# Fitting a minibinder to the side of a helix

The surface this binder covers is mostly one face of a helix in a periplasmic protein from Campylobacterales. Leucine, valine and alanine form a greasy strip along it, with charged and polar side chains at the edges. The binder is a helical miniprotein of 91 residues that lays its second and third helices against this strip.

Target sequence: MKAKVMSLALMLALSSTLFATPPVPTKPQPHIKGVLPEVFNNASFDKKREALKADFKEREAIDKKREELRGKIKALELEKKILEINLQEAKATRDDTKINATLAQIVQQEAKISQEKAKEKQIIAEMEQSAISKINKILGY

Starting binder sequence: MSEQEKRFAKYEPGSKEARKAMAKVLKEYGSMAAKVAAMSGEAGERGQEFLNGFLELLALVNVEPDYEAVSRRTRQLMKDFDEFADELANQ

Structure prediction before any mutation:
Amino acid sequence: MKAKVMSLALMLALSSTLFATPPVPTKPQPHIKGVLPEVFNNASFDKKREALKADFKEREAIDKKREELRGKIKALELEKKILEINLQEAKATRDDTKINATLAQIVQQEAKISQEKAKEKQIIAEMEQSAISKINKILGY
Amino acid sequence: MSEQEKRFAKYEPGSKEARKAMAKVLKEYGSMAAKVAAMSGEAGERGQEFLNGFLELLALVNVEPDYEAVSRRTRQLMKDFDEFADELANQ
């Protein structure tokens, strides 16, 4: 008991000389897409922390959705490749009716692919606008 | 006569060769129209109308006995699409 008290007093004396405050870091300016640096910098520290957590969460959701939509597009592109093989088979058998039907199927598949790509762009743009709006509201803007 | 029309016009009208060449041209124009159809607004609506027209002609090209009627409709739709595509490129 008495030896531990002497150790504690020595530790406290050393602590006061070893805990000099480090230099204050120079202005960290985290970048949040679609948010002006001055809007972020003028917010309270609590709002800054909340905005960064929201940005991370929104970015994760957007990335997950983009991966999902691109997976759907890749599946449609695989179906087109299979139709291209079916076309080669129809050509090898010289079946003109089947050739023309398969050409039409390929065109229709290309239309589906183009439309899904356009939907991906629209959905991602809408999610990004919604994320920017949420983060600016957190920051009081 | 456009270079694309020559691809089928060089063959005997109504021949198997003429119809096969026309089907290839119709497929290529349909593919271009499909890309335009995915655009927003009026351009996408016009693109869809062209796509539907090319698909209709592709279905007819091997079965319609009146080859000259199909050929005239194909050439006209190709010309109309080429003019429309030029307008889009100049916006």

Every structure and outcome here is a computer prediction, and none has been measured. Each round makes one or two replacements in the reference, meaning the best design so far, and compares the variant with it.

## Helix 2 and its neighbours along the strip

In the starting design, binder Lys16 forms a salt bridge with target Asp96, while binder Lys27 lies against target Leu103 and Val107 and pairs with Glu110. What do K16R and K27W together do to the interaction?

They are predicted to loosen it greatly, and no reliable bound arrangement emerges. Tryptophan may be too bulky for this spot, but the two replacements cannot be judged separately here.

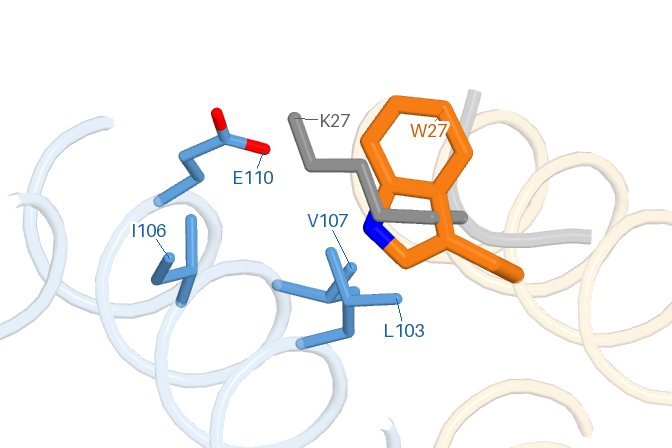
K27W near target Leu103, Val107 and Glu110, with the old side chain in gray, the new one in orange and target residues in blue. Only one of the repeated predictions is pictured each time, with dashes for its possible hydrogen bonds; the text counts only contacts that most of the models share.

The next round pairs K16R, at the bridge to target Asp96, with G30A, where the binder's glycine just grazes target Val107. Could these give a tighter hold?

No, the predicted hold is far looser, and the binder's placement becomes uncertain. Both replacements are chemically modest, which suggests that at least one of these positions is sensitive to small changes.

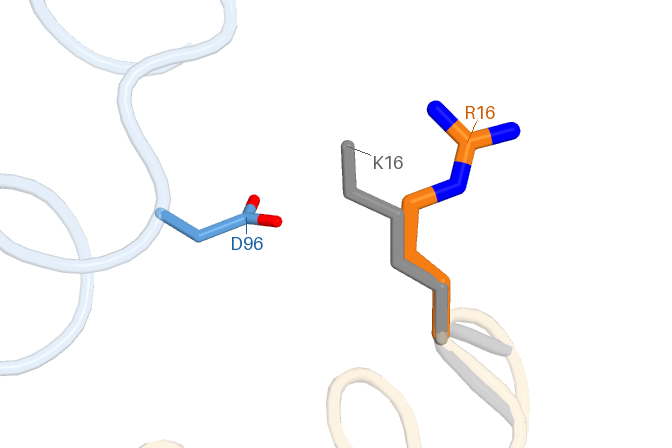
K16R beside target Asp96, overlaid on the reference pose.

G30V alone puts a branched side chain where binder Gly30 brushes target Val107. Is this variant predicted to be the better binder?

No, it is predicted to be worse, with no dependable complex to inspect. Glycine may let the two helices approach more closely than a side chain would allow.

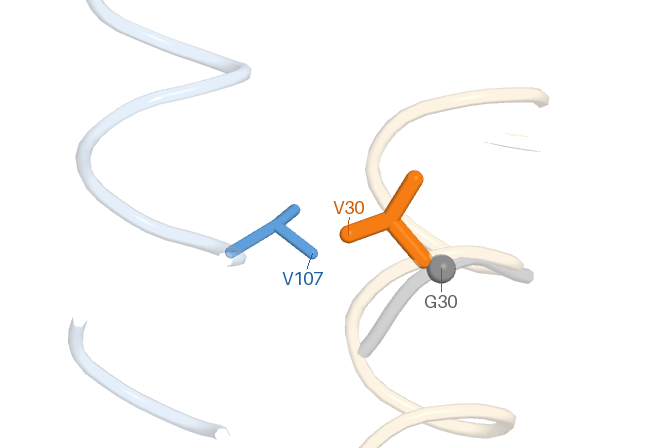
G30V and target Val107, overlaid on the reference pose.

Binder Ser31 hydrogen-bonds to target Glu110, and Leu58, on binder helix 3, rests on target Leu103 and Ala104. Is binding preserved, improved or reduced after S31K and L58Y?

Predicted binding is sharply reduced, and the docking is unresolved. A tyrosine ring with a polar tip might fit the greasy strip poorly, though this round does not isolate it.

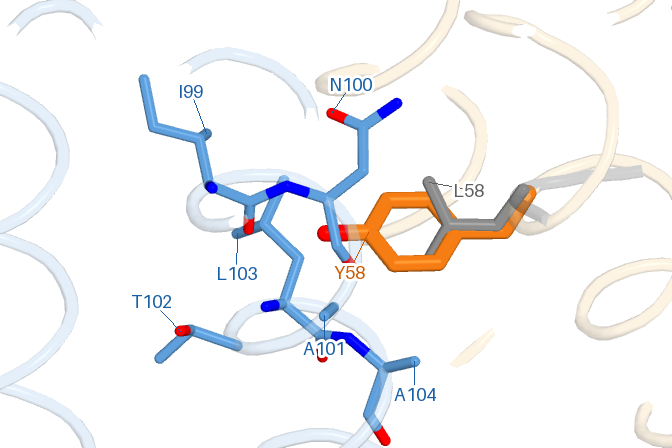
L58Y near target Asn100, Leu103 and Ala104, overlaid on the reference pose.

K27L puts a purely hydrophobic side chain in place of the binder lysine that touches target Leu103, Val107 and Glu110. What does that do to the interaction?

It loosens the modelled interaction. Of those three partners, leucine keeps only Leu103. Elsewhere, binder Gln48 gains a hydrogen bond to target Gln115, and binder Leu58 trades target Leu103 for Asn100. The binder also loses its Lys20 bridge to target Asp96 and its Ser31 hydrogen bond to target Glu110. Such scattered changes suggest that the branched leucine shifts how the binder sits.

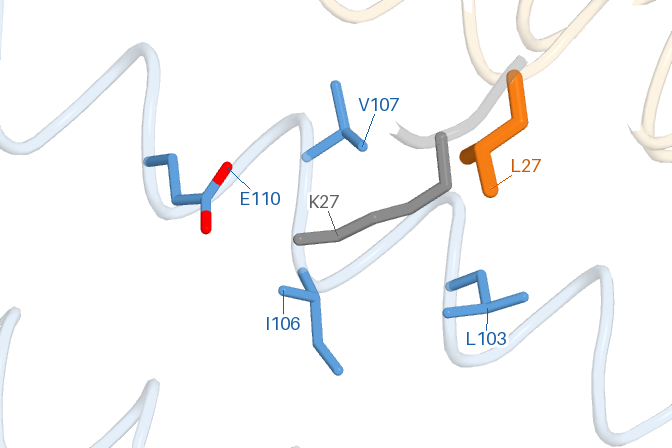
K27L among target Leu103, Ile106, Val107 and Glu110.

## The two ends of the contact

Near one end of the interface, binder Ala38 sits against target Ser114. Could A38T give the binder a tighter hold?

No, the computed hold is much looser, and no trustworthy pose is found. Threonine branches right beside the backbone, which helices tend to accommodate poorly, so its shape may be the trouble.

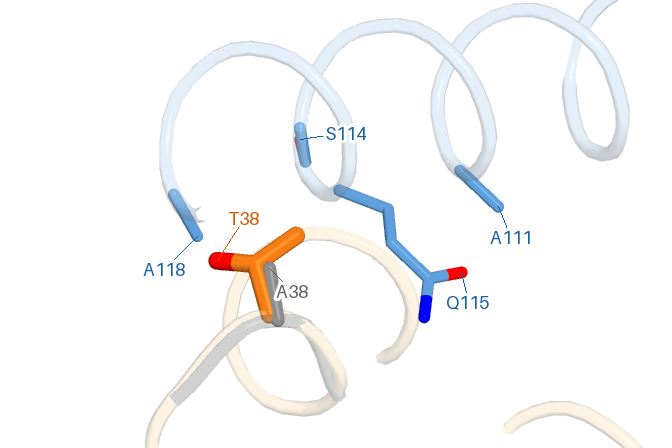
A38T near target Ala111, Ser114, Gln115 and Ala118, overlaid on the reference pose.

At the other end, Asn62 in a binder loop hydrogen-bonds to the backbone of target Asp96 and touches target Asn100. Is N62R predicted to make a better binder?

No, it is predicted to be far worse, with no clear binding geometry. Arginine might seem a natural partner for a nearby aspartate, but the original bond is to the backbone, and a long side chain probably cannot reproduce that close fit. The starting design is still the reference.

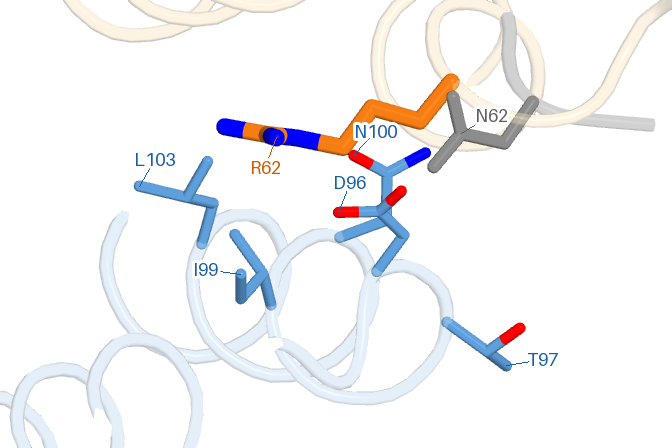
N62R beside target Asp96, Ile99 and Asn100.

## On and off the binding face

K27A trims binder Lys27 to a methyl group, removing the chain that spans target Leu103 and Val107 and the charge that meets Glu110. Is binding preserved, improved or reduced?

Predicted binding is greatly improved, and this variant becomes the reference. Binder Ala27 touches only target Leu103, so the contacts alone do not explain the gain. A small residue that favours helices may let the surfaces settle together, which would also fit the poorer results with leucine and with the pair containing tryptophan.

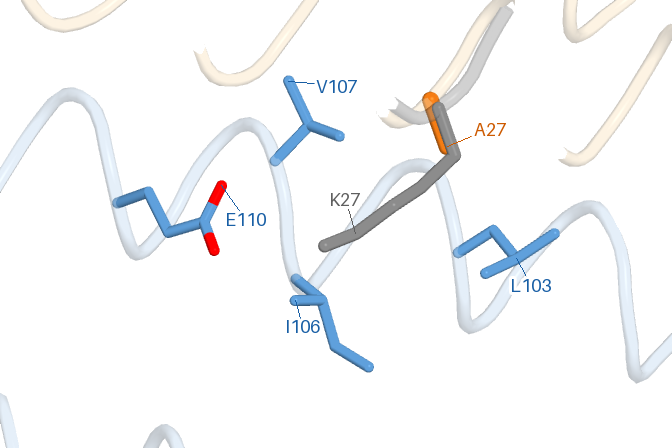
K27A facing target Leu103, Ile106, Val107 and Glu110.

Ala85, on binder helix 4, has no consistent contact with the target. What does A85M do to the interaction?

Nothing notable happens, and the predicted interaction holds. Methionine finds no lasting partner on the target either, presumably because it is too far away, and the reference keeps alanine.

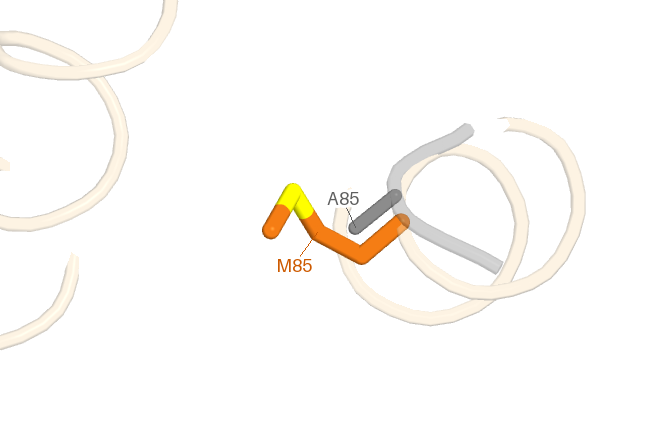
A85M, with no target residue near enough to draw.

A38Y places a large aromatic ring where binder Ala38 meets target Ser114. Could it tighten the hold?

No, the modelled hold stays similar, and the replacement is not kept. Tyrosine spreads over target Ala111, Ser114 and Gln115, while binder Ala34 gains contact with target Glu110 and a backbone hydrogen bond to Ser114. More contacts need not mean better predicted binding. Bulk alone also seems an unlikely explanation for the threonine result, although that round used a different reference.

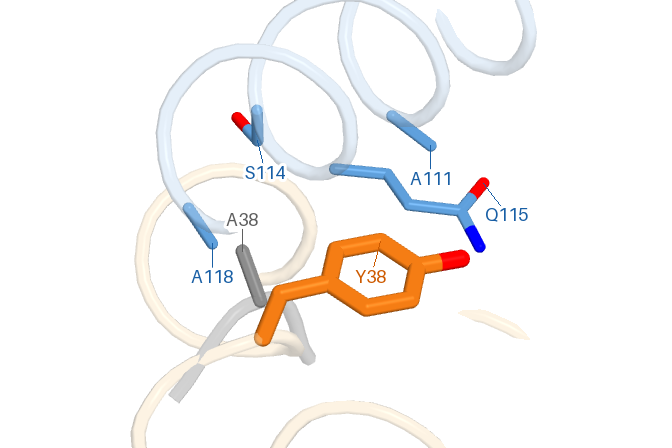
A38Y alongside target Ala111, Ser114, Gln115 and Ala118.

G30A now comes by itself, adding a methyl group where binder Gly30 skims target Val107. Is this variant predicted to be the better binder?

No, it is predicted to be far worse, and it cannot be placed on the target with confidence. Taken with the valine result, this suggests that there is no room here for a side chain. G30A could also be enough to account for the earlier loss when it was paired with K16R.

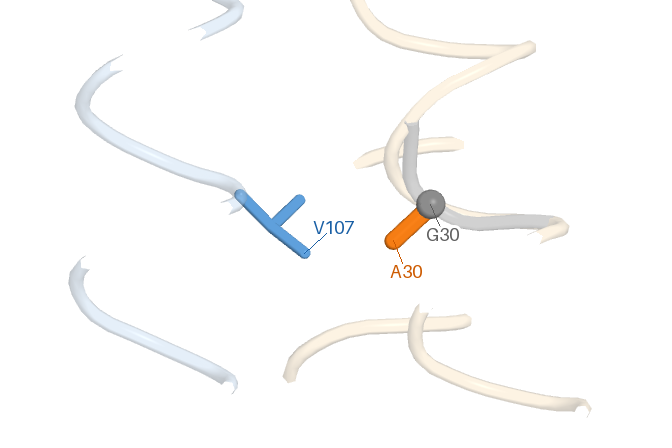
G30A opposite target Val107, overlaid on the reference pose.

## Helix 2 and the target's charged edges

In the current reference, binder Lys16 makes only glancing contact with target Asp96. Is binding preserved, improved or reduced by K16R alone?

Predicted binding is improved, so K16R joins K27A in the reference. The arginine forms a salt bridge with target Asp96, while binder Lys20 gives up its own bridge there and binder Leu58 gains contact with target Asn100. Arginine's broad charged tip probably meets the carboxylate more readily than lysine does. Both earlier pairs containing K16R fared badly, a reminder that a paired result says little about either member.

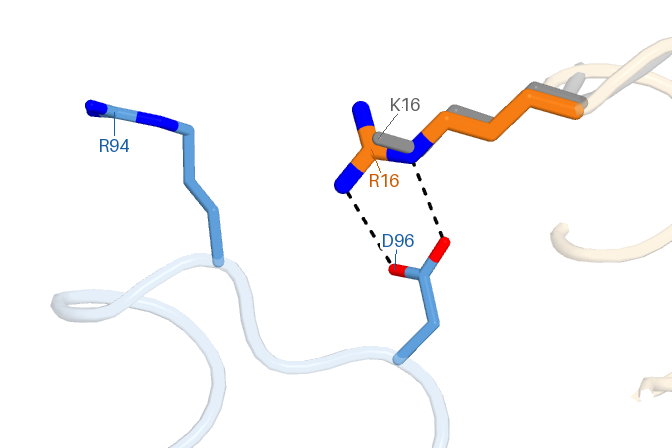
K16R near target Arg94 and Asp96.

S31K offers a positive charge to target Glu110 in place of the hydrogen bond from binder Ser31. What does it do to the interaction?

The computed interaction is about the same, and serine stays. Lysine lies against target Val107 and Glu110 without forming a salt bridge. Binder Ala34 picks up target Glu110 as binder Leu58 loses target Asn100, so the changes may cancel. This tolerance casts suspicion on L58Y in the earlier pair, though the reference has since changed.

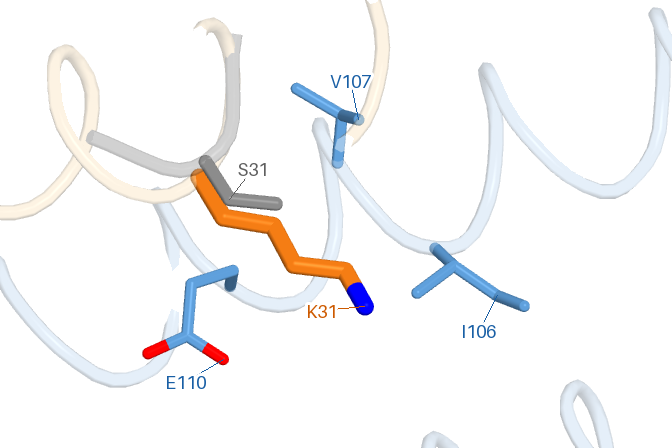
S31K beside target Ile106, Val107 and Glu110.

R16E reverses the charge of binder Arg16, the salt bridge partner of target Asp96. Could that give a tighter hold?

No, the expected hold is far looser. Glutamate puts a negative charge close to the target's aspartate, and repulsion is the likely cause. Binder Lys20 regains its bridge to target Asp96, apparently without making up the loss, and binder Leu55 loses contact with target Gln108.

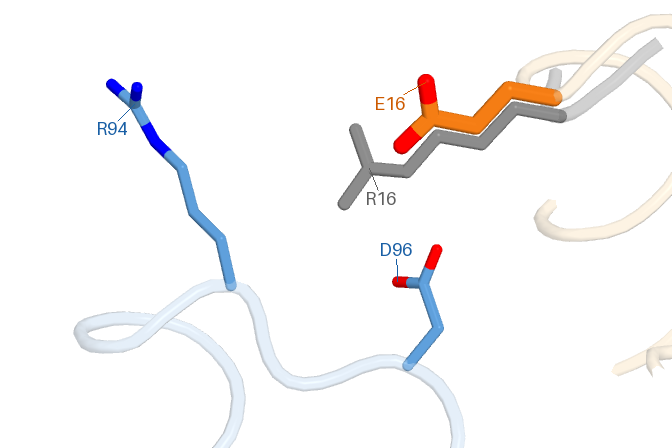
R16E near target Arg94 and Asp96.

Binder Ala23 lightly touches target Asn100 and Leu103. Is the A23E variant predicted to bind better?

No, it is predicted to bind far worse, and its position on the target is uncertain. Glutamate may crowd this spot or force a charge against the hydrophobic strip, where shedding its surrounding water would be costly.

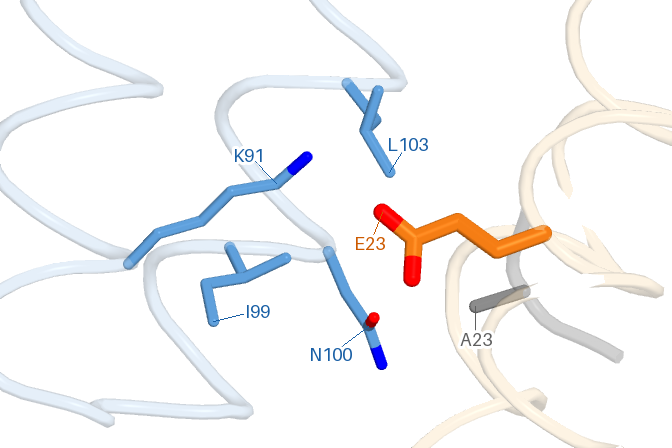
A23E among target Lys91, Ile99, Asn100 and Leu103.

Binder Lys20 now only brushes target Asp96, and binder Lys24 has no stable target partner. Is binding preserved, improved or reduced after K20L and K24E?

Predicted binding is improved, and both replacements enter the reference. Binder Leu20 nestles against target Asp96 and Ile99, and binder Glu24 forms a salt bridge with target Lys91. Binder Arg16 adds packing against target Asp96, while binder Ser31 and Ala34 come to rest on target Glu110, the serine losing its hydrogen bond. Hydrophobic contact and charge pairing are both plausible contributors, but neither replacement is tested alone.

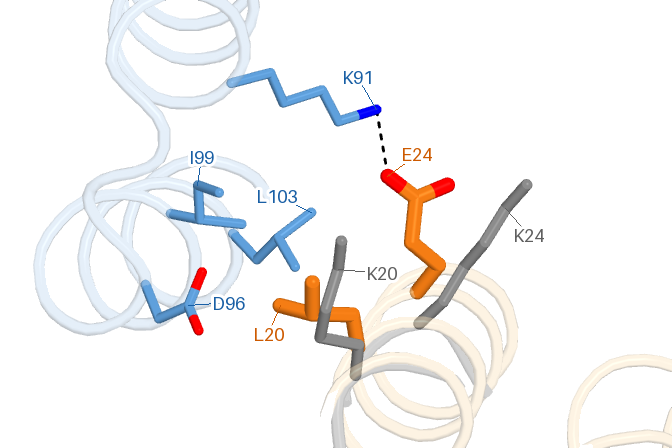
K20L and K24E with target Lys91, Asp96, Ile99 and Leu103.

Binder Gly30 still lies just within reach of target Val107, and binder Ser31 leans on target Glu110. What do G30M and S31Y together do to the interaction?

They loosen the predicted interaction greatly, leaving no convincing complex. Crowding by methionine would fit the other results at binder position 30, but the tyrosine may contribute too.

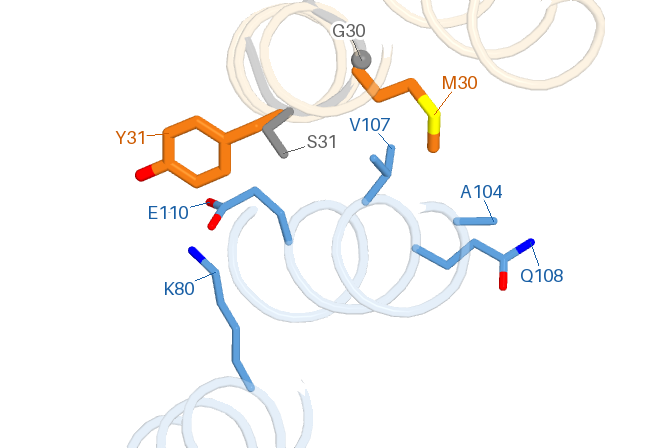
G30M and S31Y near target Ala104, Val107, Gln108 and Glu110, overlaid on the reference pose.

## The interface as a whole

The best design of the series carries K16R, K20L, K24E and K27A. It is predicted to bind far better than the start, and its interface is modelled with confidence.

Final binder sequence: MSEQEKRFAKYEPGSREARLAMAEVLAEYGSMAAKVAAMSGEAGERGQEFLNGFLELLALVNVEPDYEAVSRRTRQLMKDFDEFADELANQ

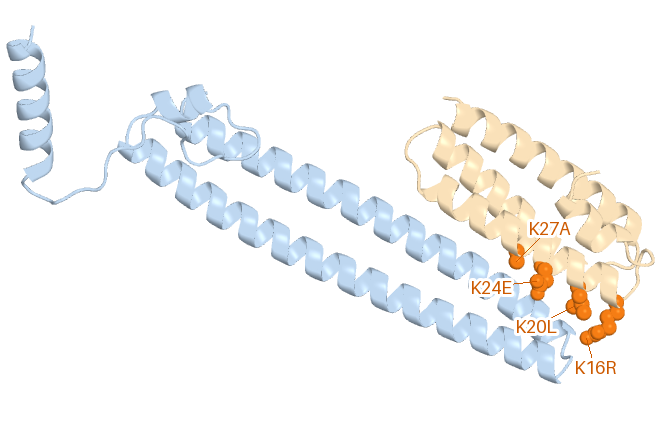
The final complex, with the target in pale blue, the binder in pale orange and the side chains that differ from the start as orange spheres.

The predictions favour small residues where binder helix 2 runs along the target's strip: alanine at 27 against target Leu103, glycine at 30 opposite target Val107, and alanine over glutamate at 23. Binder Ala34, never varied, continues that low surface over target Glu110 and Ala111. Helix 3 supplies the larger hydrophobic groups, with binder Leu55 on target Ala104, Val107 and Gln108, and binder Leu58 on target Leu103 and Ala104, though neither leucine is tested alone. Target Asn100 meets both the backbone of binder Leu58 and the compact binder Asn62.

At the edge, the predictions favour matched chemistry. That means arginine at binder position 16 for target Asp96 and, as a pair, leucine at 20 for target Ile99 and glutamate at 24 for target Lys91. Binder positions 31 and 38 have some latitude, accepting lysine and tyrosine respectively without a predicted gain.

The binder choices that the predictions disfavour are a side chain at 30, a large residue at 27, a negative charge at 16 or 23, threonine at 38 and arginine at 62. This surface appears to suit a helix that lies low across its middle and reaches out with longer side chains at the rim.